Our target is the BACK domain of human Kelch-like protein 11: CVAIHSLAHMYTLSQLALKAADMIRRNFHKVIQDEEFYTLPFHLIRDWLSDLEITVDSEEVLFETVLKWVQRNAEERERYFEELFKLLRLSQMKPTYLTRHVK

Our starting binder is an antibody Fv: VH: QVQLVQSGAEVKKPGSSVKVSCKASGYSFSDMRIHWVRQAPGQGLEWMGIILRRIDMIYYNQRFKGRVTITADESTSTAYMELSSLRSEDTAVYYCARADEELGAWAYWGQGTLVTVSS VL: DIVMTQTPLSLSVTPGQPASISCRSSQSLLDSEGINKLHWYLQKPGQSPQLLIYKASNRASGVPDRFSGSGSGTDFTLKISRVEAEDVGVYYCMQTYIDPRTFGQGTKLEIK

Predicted starting complex, target first:
């Protein structure tokens, strides 16, 4: 699988960068299945989770993505958890899911 | 200064469980971050998992998922590691460790707890 | 998991002579901020591991300046300029780039 970070570096022109970003938004469900996604630095994860146009099945998927990203280097990444959590649209998660998983 | 003190050596039979304690001092319980590592006799070191109290999360090395349980007790500032369904290859010294935040590396280690699993 | 490979696995050194230990990782340990997430530990006989070098090249407090670390990315080296009797033990590299944290196999240093 081609790394998201590598795609961004390959597209230096603004039009190519916009096209790559749009492809990532439409295919985000596949992107988060790629283990290389979880090696990305905080600012890229933050930027993607802030992107209102990404296509996901639910906000619960994004919450699980944040947990997986933090898990890849939990001690060093825990300081970002609250900021990433605040980016999620908690009002769109099912209440029972929030009760079971958020604490 | 940060100090980690572990419980004493244990001898266990195969199939049983062991629970090792690691009492932490020198910082707030809410900032507890304790790693668990083991070392079989004459062998290298193997990371088992971490408890992160600030975000109330526990992460395990997948090799141990299902057999290891990490917990903590706020009233005693103590972290625990429990390993179940013990086998002879679980004989090892078990360490707890914590990183120094500025160094980003494990500067603080418990003294180790020898767990011997034998028939 | 990141595999850490140390060479040699055993080293016998005459006191006063230099020693060099290599650690190679299966993928780069250099993070986006330019920090190598590689650390060196010494485990003296009967003791817990003690930190020698953090972030590839920084000596921990109290570590003599005869110890030095170098390297970047996937290849790292620990050097002891003049080995002393107190340096006996097993040396480990460890990465903190991605969990699970992983260690090299260890290099046992003995005095000849």
């Amino acid at each position: 699988c081609v790394a998201i970070h590598s795609l961004a570096h390959m597209y230096t022109l603004s039009q190519l960068a916009l096209k790559a970003a749009d492809m990532i938004r439409r295919n985000f469900h596949k992107v988060i299945q790629d283990e290389e996604f979880y090696t990305l630095p905080f600012h890229l994860i933050r930027d993607w989770l802030s992107d209102l146009e990404i296509t996901v099945d639910s906000e619960e998927v994004l919450f699980e993505t944040v947990l997986k990203w933090v898990q890849r280097n939990a001690e060093e990444r825990e300081r970002y958890f609250e900021e990433l959590f605040k980016l999620l649209r908690l009002s769109q998660m099912k209440p029972t899911y929030l009760t079971r998983h958020v604490k | 200064q940060v100090q980690l003190v572990q419980s004493g050596a244990e001898v266990k039979k195969p199939g049983s469980s062991v629970k090792v304690s690691c009492k932490a001092s020198g910082y707030s319980f809410s900032d507890m971050r304790i790693h668990w590592v083991r070392q079989a006799p004459g062998q290298g070191l193997e990371w088992m998992g971490i408890i992160l109290r600030r975000i109330d999360m526990i992460y395990y090395n997948q090799r141990f998922k299902g057999r290891v349980t990490i917990t903590a007790d706020e009233s005693t500032s103590t972290a625990y590691m429990e390993l179940s369904s013990l086998r002879s290859e679980d004989t090892a010294v078990y360490y707890c460790a914590r990183a120094d935040e500025e160094l980003g590396a494990w500067a603080y280690w418990g003294q180790g707890t020898l767990v011997t699993v034998s028939s | 998991d990141i595999v850490m490979t140390q060479t040699p696995l055993s080293l016998s050194v005459t006191p006063g002579q230099p020693a060099s230990i290599s650690c190679r990782s299966s993928q780069s340990l250099l993070d986006s901020e330019g920090i190598n997430k590689l650390h060196w530990y010494l485990q003296k006989p009967g003791q817990s591991p003690q930190l020698l070098i953090y972030k590839a090249s920084n000596r921990a407090s109290g570590v003599p300046d005869r110890f030095s670390g170098s390297g970047s990315g996937t290849d790292f080296t620990l050097k002891i300029s003049r080995v002393e009797a107190e340096d006996v033990g097993v040396y480990y590299c460890m990465q903190t780039y991605i969990d699970p944290r992983t260690f090299g196999q260890g290099t046992k240093l003995e005095i000849k």

I write H: for the heavy chain and L: for the light chain, leave target residues unprefixed, and number each chain sequentially. Every structure and outcome here is computed, and none has been tested by experiment.

The site runs from Q71 to F81, where two helices meet at the loop residue N73. The antibody answers its glutamates with salt bridges: H:R33 to E75 and E78, L:R101 to E75, and L:K37 to E76. CDR-H2 lies against A74, E75, E78 and F81, while CDR-L3 hydrogen-bonds to the turn around N73. Each design is compared with the best so far, which I call the parent sequence.

We begin with H:I50Y, H:A99E and L:D99Y, a combination computed to be unfavorable. In the parent sequence, H:I50 rests on E75, H:A99 grazes it, and L:D99 bonds to the backbone of R72 and A74. The mutant cannot be placed reliably, so we can only infer the trouble: the tyrosines may crowd the site, and the glutamate may repel E75.

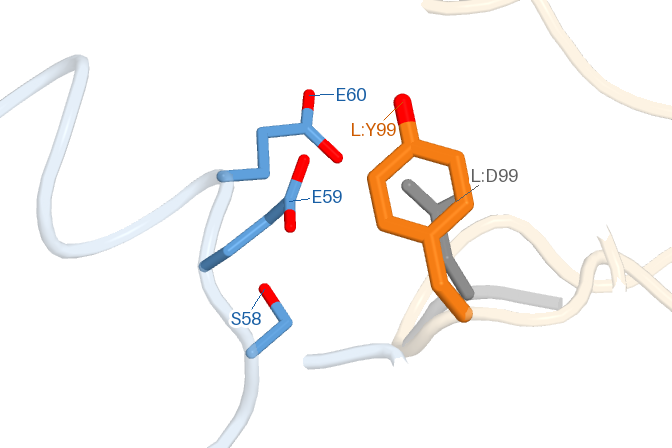
L:D99Y is shown with the old binder laid onto the new pose, the old side chain gray, the new one orange, and target S58, E59 and E60 blue. Dashes in these pictures mark polar contacts in a single prediction; the text follows the consensus of the predictions, so the two can differ.

Next come H:I55F, H:W106H and L:I98Y, which together are computed to be neutral. L:Y98 keeps the contact with R72 and adds T39, and H:D56 gains a salt bridge to K103. However, H:F55 keeps E78 but loses F81, H:H106 drops a marginal contact with E75, and H:H35 stops packing there. Gains and losses seem to cancel, and the parent sequence stays.

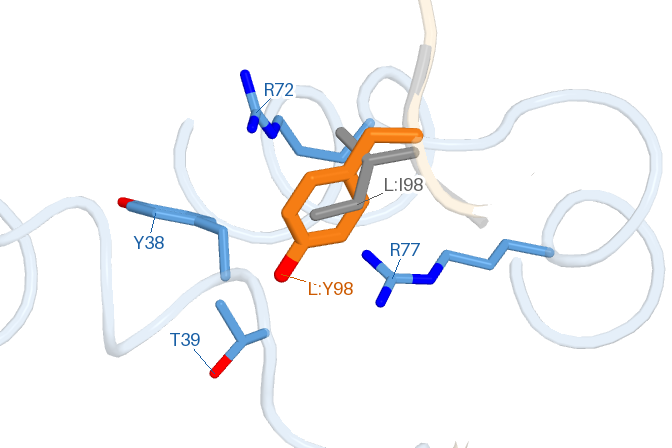
L:I98Y appears with target Y38, T39, R72 and R77.

The design with H:A99K, L:K37R and L:D99A is computed to be unfavorable. It yields no dependable structure. Alanine cannot make the side-chain hydrogen bond that L:D99 has with A74, which may matter, but so may the new lysine near E75 or the altered partner for E76.

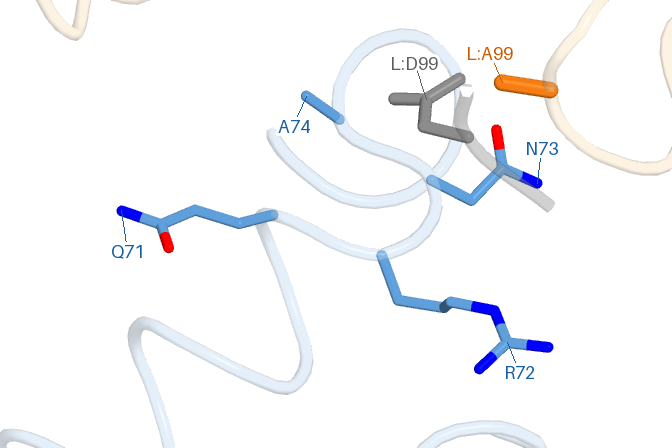
Here is L:D99A beside target Q71 through A74.

What about H:R54E, L:T96L and L:D99E? The computed effect is unfavorable. The original residues hydrogen-bond to E78, to N73, and to R72 and A74, respectively, while the new arrangement is too uncertain to read. Swapping a positive charge for a negative one beside E78 is one plausible cost.

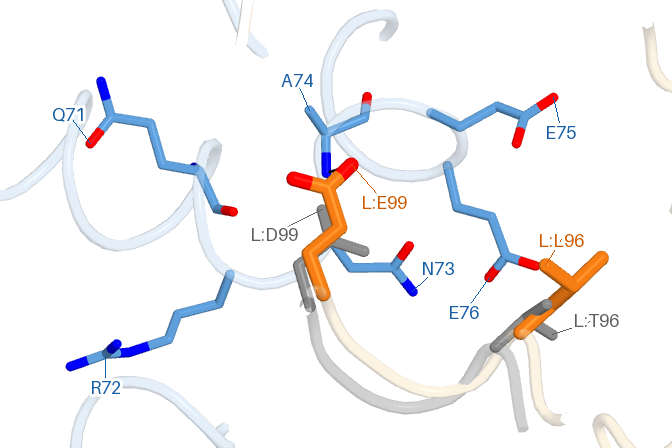
L:D99E and L:T96L are drawn with target Q71 through E76.

Now a single mutation, H:R33K, which is computed to be slightly favorable. Arginine bridges to both E75 and E78, whereas lysine bridges only to E78. The contacts do not explain the small gain, though they suggest that this position need not reach E75. We carry H:K33 forward in the parent sequence.

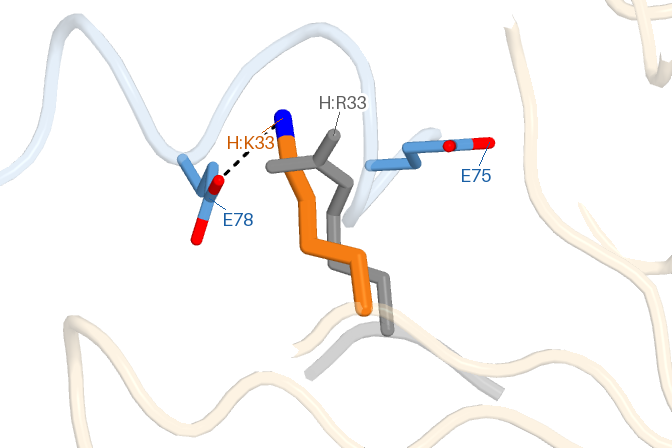
H:R33K is seen with target E75 and E78.

Combining the reversal H:K33R with L:K37L and L:Y97W is computed to be strongly unfavorable. No trustworthy pose emerges. Since arginine and lysine differ only slightly at H:33, suspicion falls on the light chain. Leucine cannot keep the salt bridge from L:K37 to E76, and tryptophan might disturb the backbone bond from L:Y97 to N73.

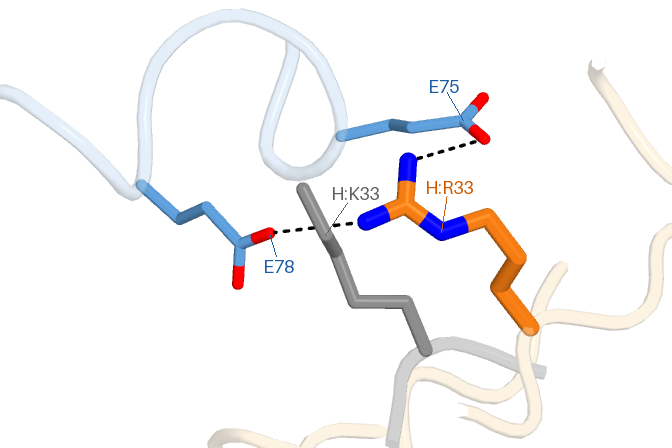
This view shows H:K33R with target E75 and E78.

On its own, H:W106K is computed to be unfavorable. The tryptophan only brushes E75, yet with lysine the antibody has no well-defined placement. So faint a contact hardly accounts for that. Perhaps a full charge here unsettles CDR-H3 or its packing within the antibody.

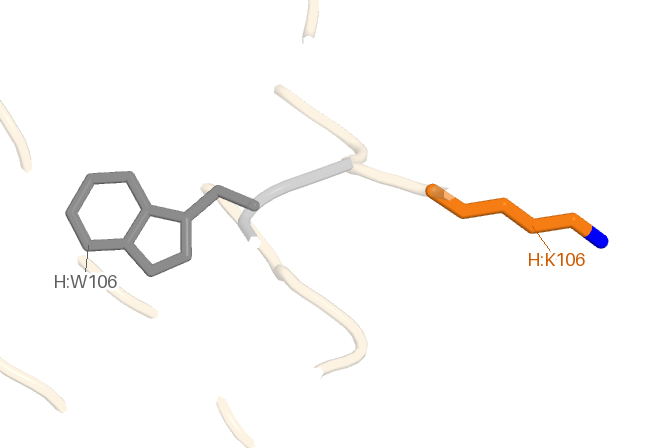
H:W106K is shown with the old binder laid onto the new pose and no target residue near enough to draw.

For L:T96H, the computed result is essentially unchanged. Histidine preserves both the backbone bond to N73 and the hydrogen bond to E76, and also leans on E76. Elsewhere, H:L52 picks up E75 and L:I98 picks up T39. Extra contact does not automatically improve a design, and we keep threonine.

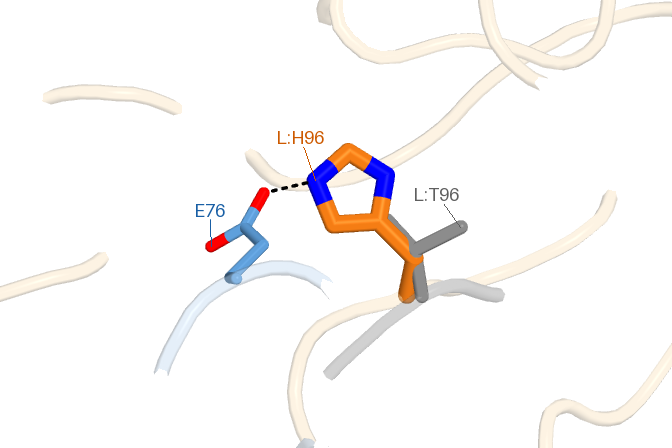
L:T96H appears beside target E76.

Taken together, H:K33R, H:M57E and L:D99Q are computed to be neutral. Arginine maintains the bridge to E78, while H:E57 gives up methionine's packing against L67 and F81. L:Q99 retains the backbone pairing with R72, but loses its packing on the turn and bonds to Q71 in place of A74. New contacts, including a salt bridge from H:E101 to R79, may offset the losses. None of these mutations is kept.

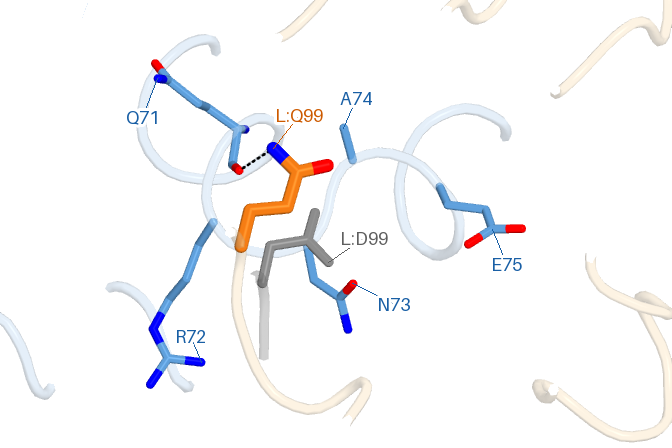
L:D99Q is drawn with target Q71 through E75.

The mutation L:S32P is computed to make little difference. Serine and proline both sit against P41, so this spot in CDR-L1 appears to tolerate a rigid ring without profiting from it. The parent sequence stands.

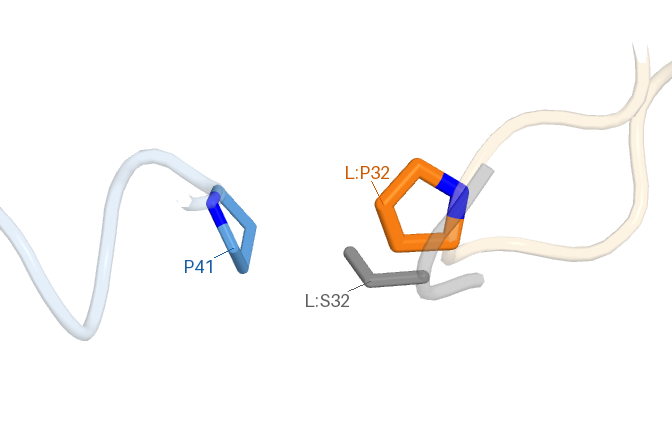
Here is L:S32P next to target P41.

Now take H:A107L, L:D99T and L:P100E. This design is computed to be strongly favorable and becomes the parent sequence. L:T99 keeps the backbone pairing with R72, and where aspartate's side chain bonds only to A74, threonine bonds to the backbone of Q71, R72, N73 and A74. A hydroxyl can both donate and accept hydrogen bonds, which plausibly suits the exposed peptide groups of a turn. H:L52 also gains packing on E75. Neither H:107 nor L:100 has a stable target contact before or after, but either could shape its loop, so we cannot credit threonine alone.

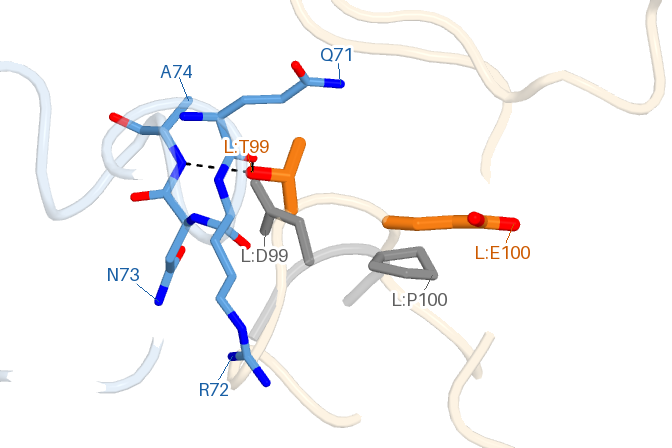
L:D99T and L:P100E are shown with target Q71 through A74.

Adding H:W106I, L:S32G and L:E33D is computed to be favorable, and all three are carried forward. L:G32 trades serine's packing on P41 for a backbone-to-backbone bond with T39, perhaps through glycine's flexibility. L:D31 gains a salt bridge to R72, the backbone bond of L:Y97 moves from N73 to R72, and L:I98 lets go of R72. There is a possible price, since L:D31 and L:D33 now lie near the equally negative E76. H:I106 makes no lasting target contact. The gain belongs to the set, although CDR-L1 offers the most visible explanation.

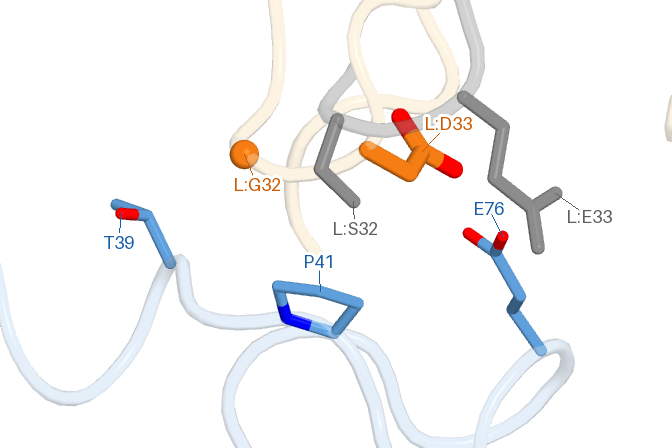
L:S32G and L:E33D appear with target T39, P41 and E76.

On this background, H:K33R, H:M57E and L:T99Q are computed to be slightly unfavorable. Glutamine keeps the main-chain link to R72, but its side chain bonds to A74 and E75, leaving the earlier part of the turn. H:R33 bridges to E78 without lysine's packing, and H:E57 loses a glancing contact with Q71. Heavy-chain packing on Q71, E75 and F81 also thins, so the cost may be spread around.

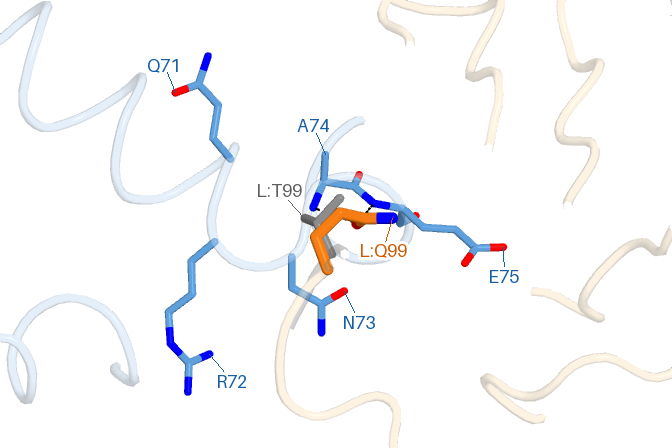
This view shows L:T99Q with target Q71 through E75.

When H:K33R and L:T99Q come with L:D33E instead, the design is computed to be unfavorable. Arginine and glutamine behave as we just saw. L:E33 now touches P41, but the bond from L:G32 to T39 and the bridge from L:D31 to R72 disappear. Relief of the charge crowding at E76 and new bonds to E76 and N73 do not compensate, which suggests that the parent sequence's CDR-L1 arrangement is valuable.

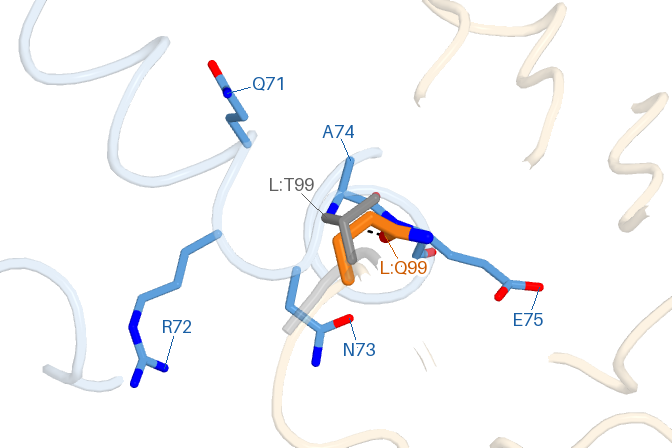
Target Q71 through E75 are drawn around L:T99Q.

With H:K33N, H:Y59L and L:T99Y, the computed outcome is strongly unfavorable. Asparagine reduces the salt bridge with E78 to a hydrogen bond, although H:R54 now bridges there. H:L59 holds Q71 but loses A74. L:Y99 retains only the backbone pairing with R72, and L:R101 loses its bond to N73. Tyrosine has a hydroxyl too, but probably holds it too far out to serve the turn.

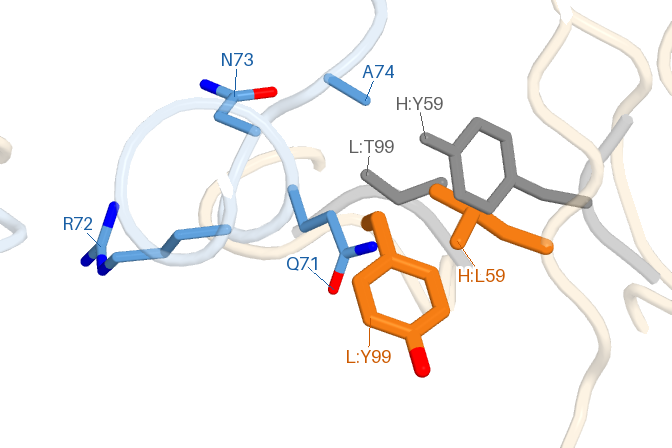
L:T99Y and H:Y59L are seen with target Q71 through A74.

The set H:I50Y, H:I55K and L:T99L is computed to be highly unfavorable. It replaces the isoleucines that lie against E75, E78 and F81, and removes the hydroxyl that bonds to the turn. Either loss could hurt, but without a credible model of the complex we cannot separate them.

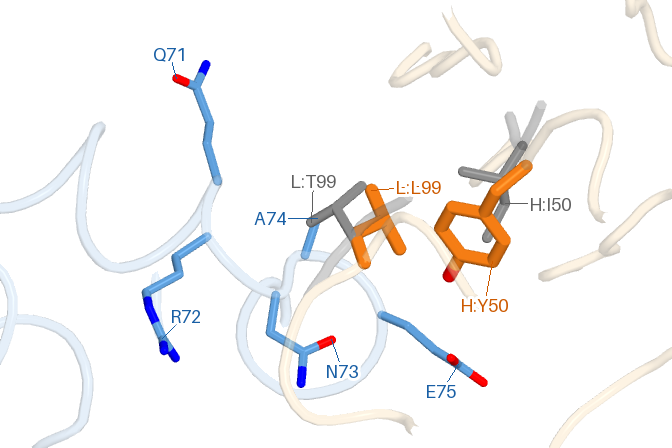
L:T99L and H:I50Y are shown with target Q71 through E75.

The best design overall therefore carries H:R33K, H:W106I, H:A107L, L:S32G, L:E33D, L:D99T and L:P100E. It is computed to be far more favorable than the start, with moderate confidence in the predicted interface.

Here is its sequence: VH: QVQLVQSGAEVKKPGSSVKVSCKASGYSFSDMKIHWVRQAPGQGLEWMGIILRRIDMIYYNQRFKGRVTITADESTSTAYMELSSLRSEDTAVYYCARADEELGAILYWGQGTLVTVSS VL: DIVMTQTPLSLSVTPGQPASISCRSSQSLLDGDGINKLHWYLQKPGQSPQLLIYKASNRASGVPDRFSGSGSGTDFTLKISRVEAEDVGVYYCMQTYITERTFGQGTKLEIK

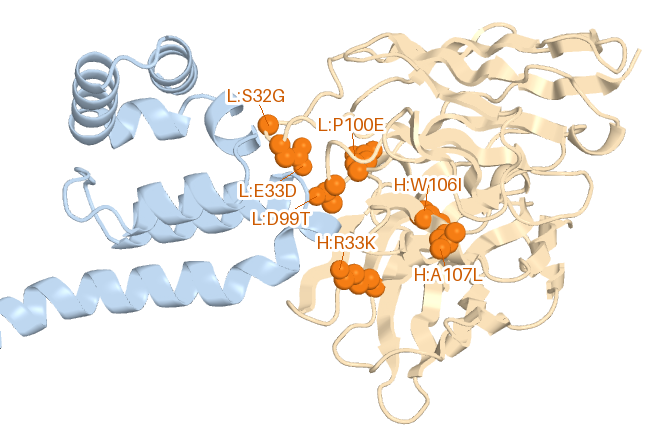
The whole final complex has the target in pale blue, the binder in pale orange, and the side chains that differ from the start as orange spheres.

So what does this target want from a binder? At the turn from Q71 to A74, the predictions favor hydrogen bonds to the target's backbone, with a short, hydroxyl-bearing threonine at L:99, in the company of L:E100 and H:L107. They favor positive partners for the glutamates: H:K33 for E78, L:R101 for E75 and L:K37 for E76, with lysine slightly ahead of arginine at H:33. The best model also keeps H:H35 bonded to E75 and the nonpolar surfaces of H:I50, H:L52, H:I55 and H:Y59 against the helices. In CDR-L1, it has glycine at L:32 meeting T39 and aspartate at L:31 pairing with R72.

The predictions argue against lysine at H:106. More tentatively, because these mutations come in groups, they discourage tyrosine or leucine at L:99, tyrosine at H:50, a charge at H:99, and loss of the positive charge at H:33, H:54 or L:37. Above all, they favor a close polar fit to the turn, with the neighboring glutamates paired.